User: The target is a bacterial macro domain-containing protein.

Target sequence: MVPIEVVRGSLLEQDVEAIVNAANTAMRGGSGIDGAIHRAAGKELIGELMRVAPHGAKAGKVVVTPGFKTGFRYIFHTAGPIWRGGLNGEPALLADCYRNATLEAERLGVRTLGFCSISTGVYSYPLERAAPIALNTVRETATNLDRVVFAMFGEKEYEVFAKLANG

Starting minibinder: EIEETKREIENLFKQYGELYKTLVEVDKKGEGDPDVERQIEEIYEQFAILYGKHSRADELLKDLEAQ

Predicted starting complex, target first:
């Protein structure tokens, strides 16, 4: 089983080869971690996303870019579901984000991968429902990763993820 | 109404492109200048505003197509 570490801190400060961005379907930046990633990467990130995702991407899909000024080898951009009560396919779409980002990272030879908590910010996915999906999907999907880090910016996210990862 | 919403989304992608051109031009004025850095931050905030409009249009289109 892949070693999973849960940390309290910024995804952008993690010592990993690549990170997964909680993007949106436009693939043009946003608030939260997506905005922070774009600011850190600089203007080339928006330019590259315009080239490789000229019409954005559907929820659950992954768009790959270089890390540009972030220093990461890759950024895997994926749009998670907006929470609408759980009966609109949200659990499967959230799992798709983690699965497809993990598979794409492994396809590209990434050995260390960082995640944020997808959809649990402004998209309002209930944290206690999202965290098991995130951890179980990565555990079930990863076959060639040496280390996975879940970087939680907030204390509540950290507590929920850390409990499940260690329990 | 579906076609109107699709046109709105296409117009938003045009606006992203224009905002990107502005970002490139402002960035040329010099990294490290506080006035330029402030303008760059304002442009990133405008990208987030455009996404807000885009998200609402995407949700409307999804709802219309489900009917």
């Amino acid at each position: 089983m892949v070693p999973i570490e849960v940390v309290r801190g910024s995804l952008l400060e993690q010592d990993v080869e690549a990170i997964v961005n909680a993007a949106n379907t436009a693939m043009r930046g946003g608030s939260g971690i997506d905005g922070a990633i774009h600011r850190a990467a600089g203007k080339e990130l928006i330019g590259e996303l315009m080239r490789v995702a000229p019409h954005g991407a559907k929820a659950g899909k992954v768009v790959v870019t270089p890390g540009f000024k972030t220093g990461f080898r890759y950024i895997f951009h994926t749009a998670g579901p907006i929470w609408r009560g759980g009966l609109n396919g949200e659990p499967a779409l959230l799992a798709d984000c983690y699965r497809n980002a993990t598979l794409e990272a492994e396809r590209l030879g990434v050995r260390t991968l960082g995640f944020c908590s997808i959809s649990t910010g402004v998209y309002s996915y209930p944290l206690e429902r999202a965290a098991p999906i995130a951890l179980n999907t990565v555990r079930e999907t990863a076959t060639n990763l040496d280390r996975v880090v879940f970087a939680m910016f907030g204390e509540k996210e950290y507590e929920v993820f850390a409990k499940l990862a260690n329990g | 109404e579906i076609e109107e919403t699709k046109r709105e989304i296409e117009n938003l992608f045009k606006q992203y492109g224009e905002l990107y051109k502005t970002l490139v031009e402002v960035d040329k004025k010099g990294e490290g200048d506080p006035d330029v850095e402030r303008q760059i931050e304002e442009i990133y905030e405008q990208f987030a505003i455009l996404y807000g409009k885009h998200s609402r249009a995407d949700e409307l289109l999804k709802d219309l197509e489900a009917q």

Reply: All structures and binding effects discussed here are computed predictions, not measurements.

User: How does the binder fare with H54Q/D63E?

Reply: It ranks far worse, so the start remains the working design. On binder helix 2, His54 rests against target Ala26, and Asp63 grazes target Arg84. Glutamine removes a ring, while glutamate extends the same charge. The candidate has no reliable pose, leaving the cause unclear.

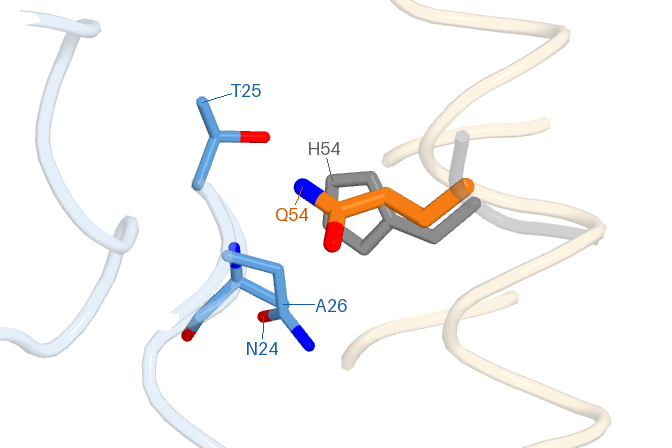
H54Q near target Asn24, Thr25 and Ala26, with the old side chain gray, the new one orange and target residues blue. In every panel, a dashed line is a polar contact in that particular model; the text goes by what most predictions agree on, which may be fewer bonds.

User: What about F13V/L23Y, on helix 1?

Reply: Predicted affinity decreases sharply. Binder Phe13 lies against target Arg28 and His55, and binder Leu23 against target Lys43. Valine may fall short of the ring's partners, or tyrosine may crowd the lysine, but the modelled complex is too uncertain to tell.

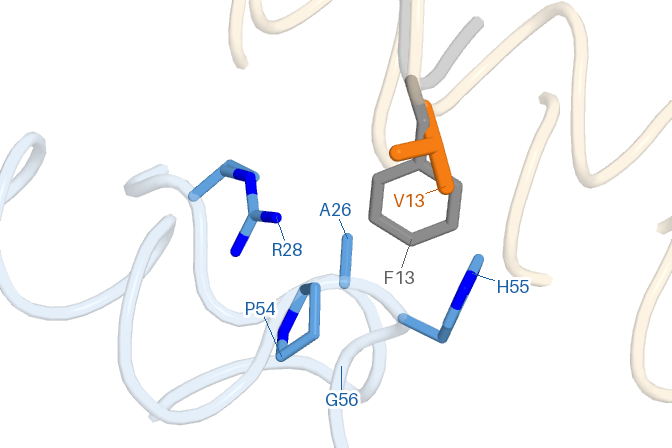
F13V beside target Ala26, Arg28 and His55.

User: And Y16F/F47M?

Reply: This candidate ranks better and becomes the working design. Binder Phe16 keeps tyrosine's contacts with target Ala26 and Arg28, suggesting that the hydroxyl is dispensable. On helix 2, Met47 preserves the hydrophobic contact with target Ile46. Elsewhere, binder Tyr51 gains contact with target Gly30 but loses its hydrogen bond to target Tyr123, and binder His54 reaches target Thr25. Neither edit can be credited alone.

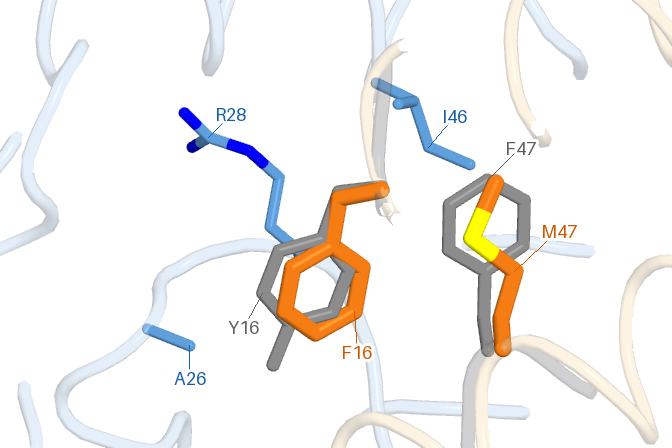
Y16F/F47M with target Ala26, Arg28 and Ile46.

User: What does L23F/D58E do?

Reply: It is predicted to weaken binding greatly, with no dependable pose. A bulkier ring replaces the leucine touching target Lys43, and binder Asp58, hydrogen-bonded to target Thr25, grows by a carbon. Hydrogen bonds are sensitive to geometry, so keeping the charge may not suffice.

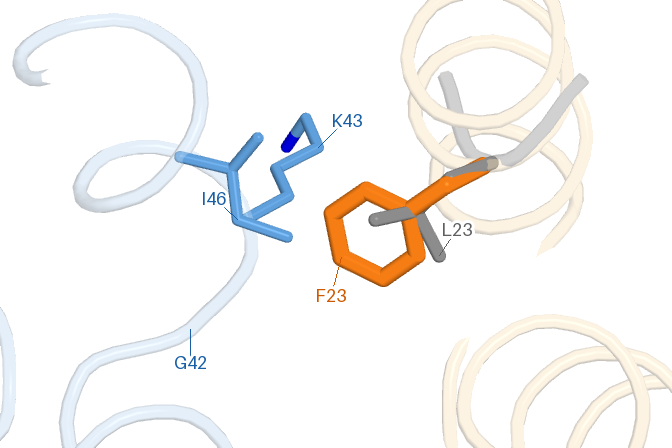
L23F overlaid on the earlier pose, near target Gly42, Lys43 and Ile46.

User: How about F13G/Y44I/E59R?

Reply: These edits are expected to hurt badly, and the binder's placement becomes uncertain. Glycine removes the ring touching target Ala26, Arg28 and His55. Isoleucine shortens the helix 2 side chain covering target Arg39 and Ile46. Arginine reverses the charge of binder Glu59, which pairs with target Arg84. Any of these could contribute.

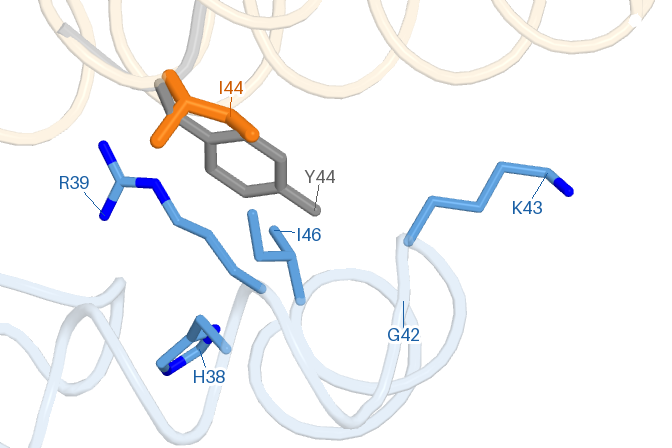
Y44I overlaid on the earlier pose, near target His38, Arg39 and Ile46.

User: What happens with Y51T/D63E?

Reply: The candidate ranks far worse. In the working design, Tyr51 touches target loop residues Asn24 and Gly30, and binder Asp63 forms a salt bridge with target Arg84. One side chain shrinks and the other lengthens, but without a trustworthy pose, the contacts do not explain the drop.

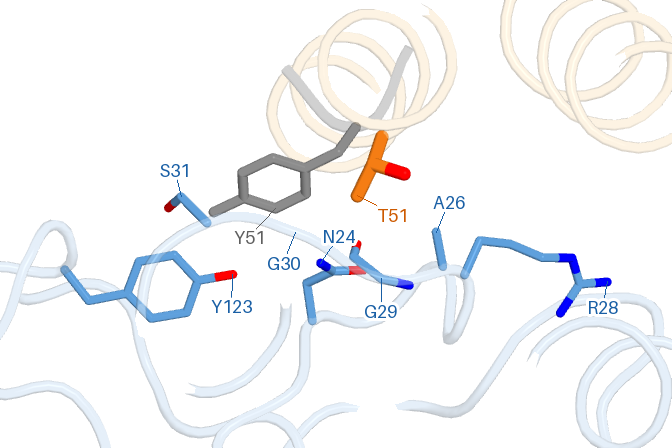
Y51T overlaid on the earlier pose, near target Asn24, Gly30 and Tyr123.

User: And Y51T/E59Q?

Reply: It is predicted to bind far worse, with no settled placement. Alongside the same threonine, glutamine neutralizes binder Glu59, which lies against target Ile82 and pairs with Arg84. Losing that attraction may matter, though its effect is not isolated.

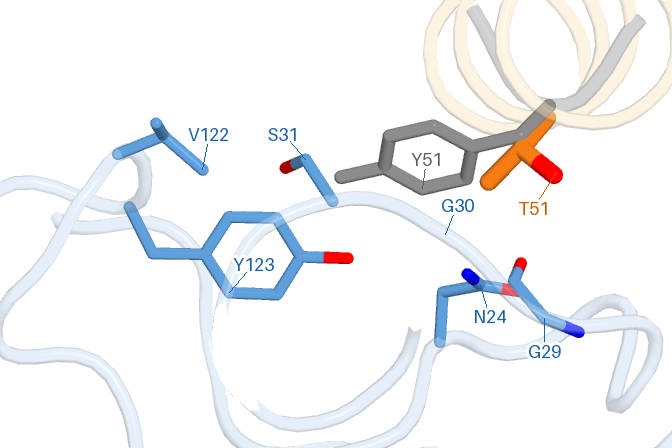
Y51T overlaid on the earlier pose, with target Asn24, Gly29, Gly30 and Val122.

User: What comes of E41I/M47Q?

Reply: A large decrease in predicted affinity, and an unreliable pose. Isoleucine cannot keep binder Glu41's salt bridge to target Arg39, while glutamine brings a polar amide where methionine meets target Ile46. Both plausibly suit these helical parts of the target poorly.

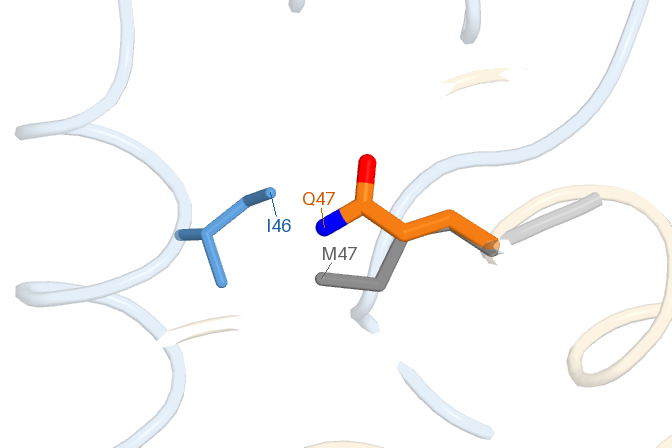
M47Q overlaid on the earlier pose, beside target Ile46.

User: How does F16R/L23F/E59D rank?

Reply: Far worse, with no clear binding position. Binder Arg16 would put a positive charge where a ring lies against target Arg28, so repulsion is possible. The other edits add bulk by target Lys43 and shorten the acid reaching target Arg84.

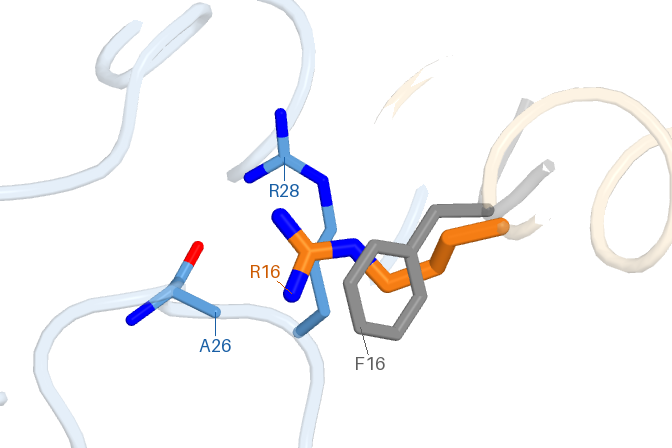
F16R overlaid on the earlier pose, beside target Ala26 and Arg28.

User: What about D27E/H54N/E59L?

Reply: This set is predicted to weaken binding substantially. On helix 1, Asp27 pairs with target Lys43, and glutamate changes its reach. Asparagine removes the ring against target Thr25 and Ala26. Leucine might suit target Ile82 but cannot form a salt bridge with Arg84. No credible pose emerges to distinguish these effects.

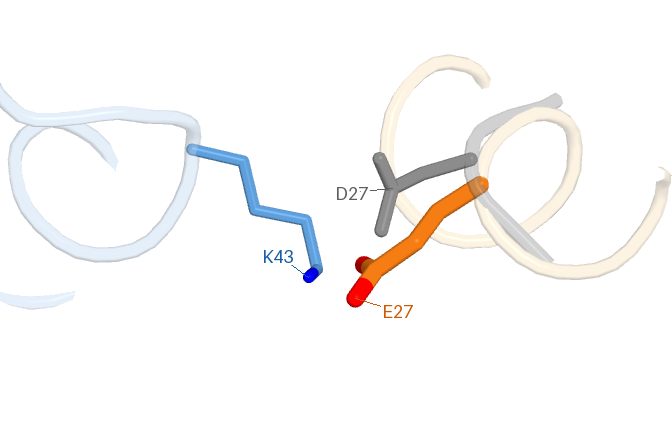
D27E overlaid on the earlier pose, beside target Lys43.

User: And F16E/E41D/Y51T?

Reply: It ranks far worse, and its geometry is uncertain. Glutamate could attract target Arg28, but gives up binder Phe16's broad nonpolar face. The shorter acid facing target Arg39 and the threonine near target Asn24 prevent blaming that edit alone.

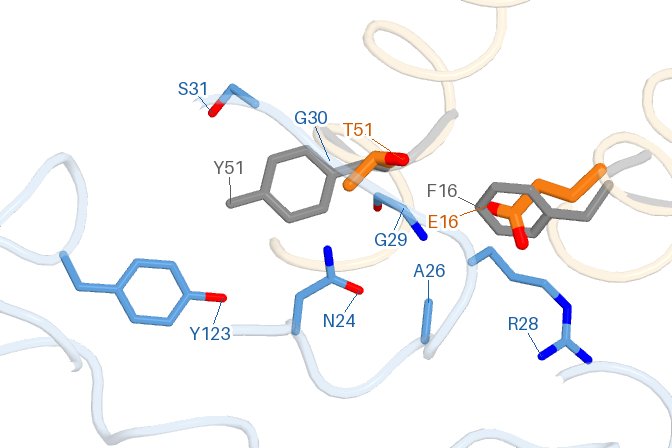
Y51T and F16E overlaid on the earlier pose, near target Asn24, Ala26, Arg28 and Gly30.

User: What does F16V/K62I do?

Reply: Predicted affinity decreases steeply, with no reliable pose. Binder Lys62 has no consistent target partner, so suspicion falls on valine covering less of target Ala26 and Arg28 than phenylalanine does. Still, isoleucine could affect helix 2 itself.

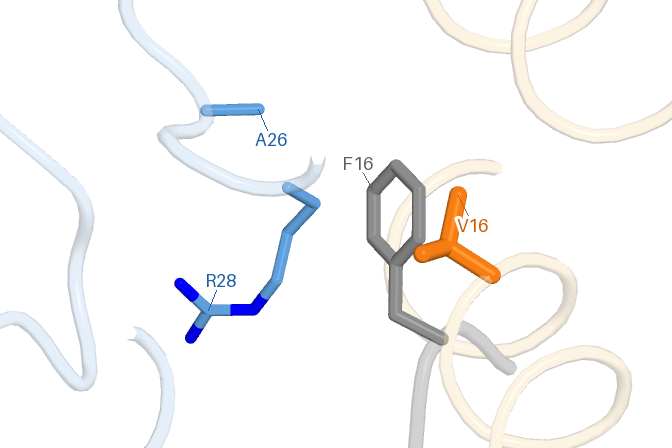
F16V beside target Ala26 and Arg28.

User: How about M47F/Y51T/D63E?

Reply: It is predicted to bind far better and becomes the working design. Binder Phe47 again meets target Ile46. Binder Thr51 keeps contact with target Asn24 and hydrogen-bonds to the backbone of Gly29, while binder Glu63 maintains the salt bridge to target Arg84.

Y51T/D63E ranks far worse with Met47, so restoring phenylalanine makes the difference in this setting. Its rigid ring may seat the helix so that the short threonine can reach the loop. That is an inference, since methionine also touches target Ile46 and is tolerated alongside binder Tyr51.

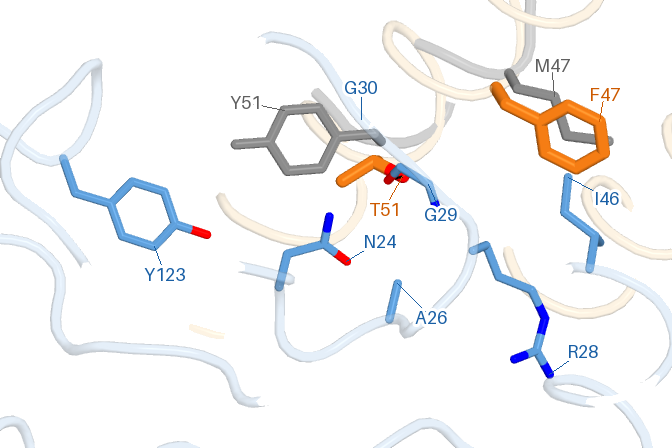
Y51T and M47F with target Asn24, Gly29 and Ile46.

User: What happens with E41D/H54Q/S55M?

Reply: The candidate ranks far worse. Binder Asp41 retains the salt bridge to target Arg39, and binder Gln54 loses target Thr25 but hydrogen-bonds to the Ala26 backbone. Binder Met55 rests on target Tyr123, which serine only brushes, and binder Phe47 gains contact with target Arg28. These mostly reasonable contacts do not explain the result.

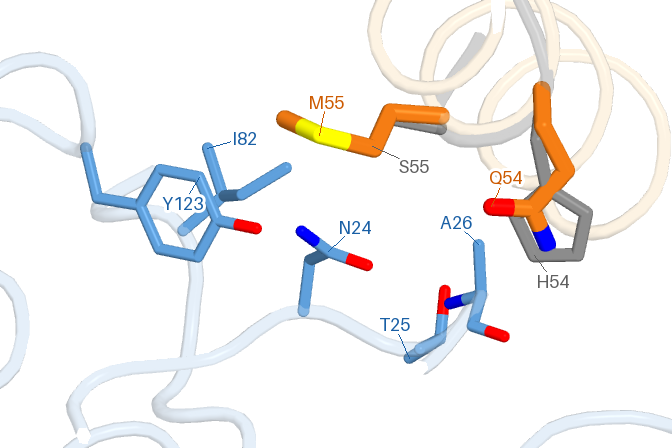
H54Q and S55M near target Thr25, Ala26 and Tyr123.

User: And F13W/Y44R?

Reply: The pair is expected to hurt considerably. Binder Trp13 keeps phenylalanine's partners and adds target Gly56. Binder Arg44, however, loses target His38 and Ile46, touching only the similarly charged Arg39. That lost packing seems the likelier cause, although tryptophan is not tested alone.

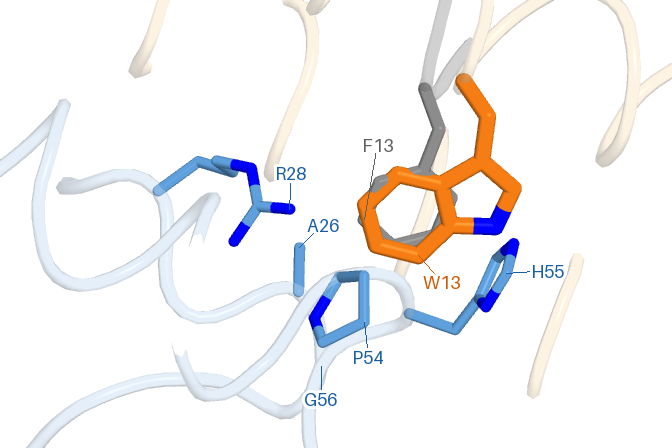
F13W among target Ala26, Arg28, His55 and Gly56.

User: What about H54R/E59R?

Reply: It is predicted to bind much worse. Binder Arg54 keeps target Ala26 but loses Thr25. Binder Arg59 leaves target Ile82 and puts a positive charge beside Arg84, probably turning attraction into repulsion. Farther away, binder Phe13 loses target Ala26 and Arg28, and binder Glu41 loses its packing against target Arg39, suggesting a wider disturbance.

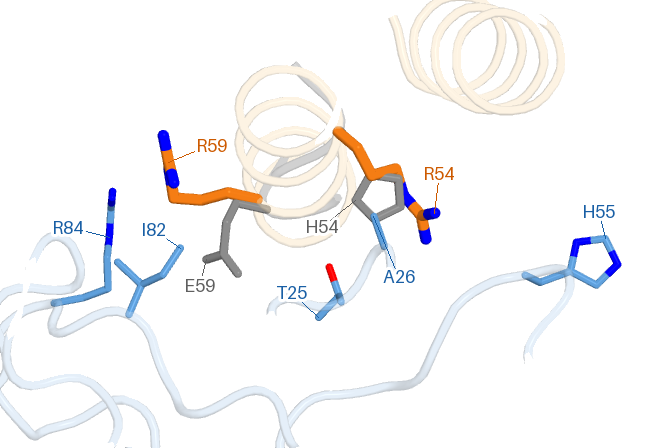
H54R/E59R with target Thr25, Ala26, Ile82 and Arg84.

User: Which design ranks best overall?

Reply: The working design carrying Y16F/Y51T/D63E relative to the start, with Phe47 restored. It ranks far better than the start, and its interface is confidently predicted.

Final sequence: EIEETKREIENLFKQFGELYKTLVEVDKKGEGDPDVERQIEEIYEQFAILTGKHSRADELLKELEAQ

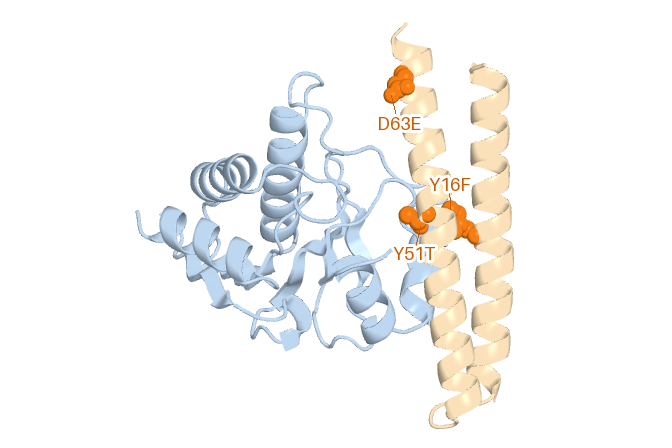
The final complex, with the target pale blue, the binder pale orange and side chains differing from the start as orange spheres.

User: What does this target want from a binder?

Reply: The predictions favor aromatic packing flanked by acids. On binder helix 1, Phe13 and Phe16 cover target Ala26 and Arg28, Tyr20 meets target Ile46, Gly47 and Met50, and Leu23 touches target Lys43. On helix 2, Tyr44 and Phe47 cover target Ile46.

Along the target's loop, the favored binder residues are small or polar: Ala48 against Gly30, Thr51 bonding to the Gly29 backbone, and His54 and Asp58 at Thr25. Binder acids face the target's positive charges: Asp27 at Lys43, Glu41 at Arg39, and Glu59 and Glu63 at Arg84.

The predictions disfavor candidates that remove the binder's rings at 13, 16, 44 or 54, put a positive charge by target Arg84, or combine Thr51 with Met47. Because every candidate carries several edits, most of these preferences apply to combinations rather than to single residues.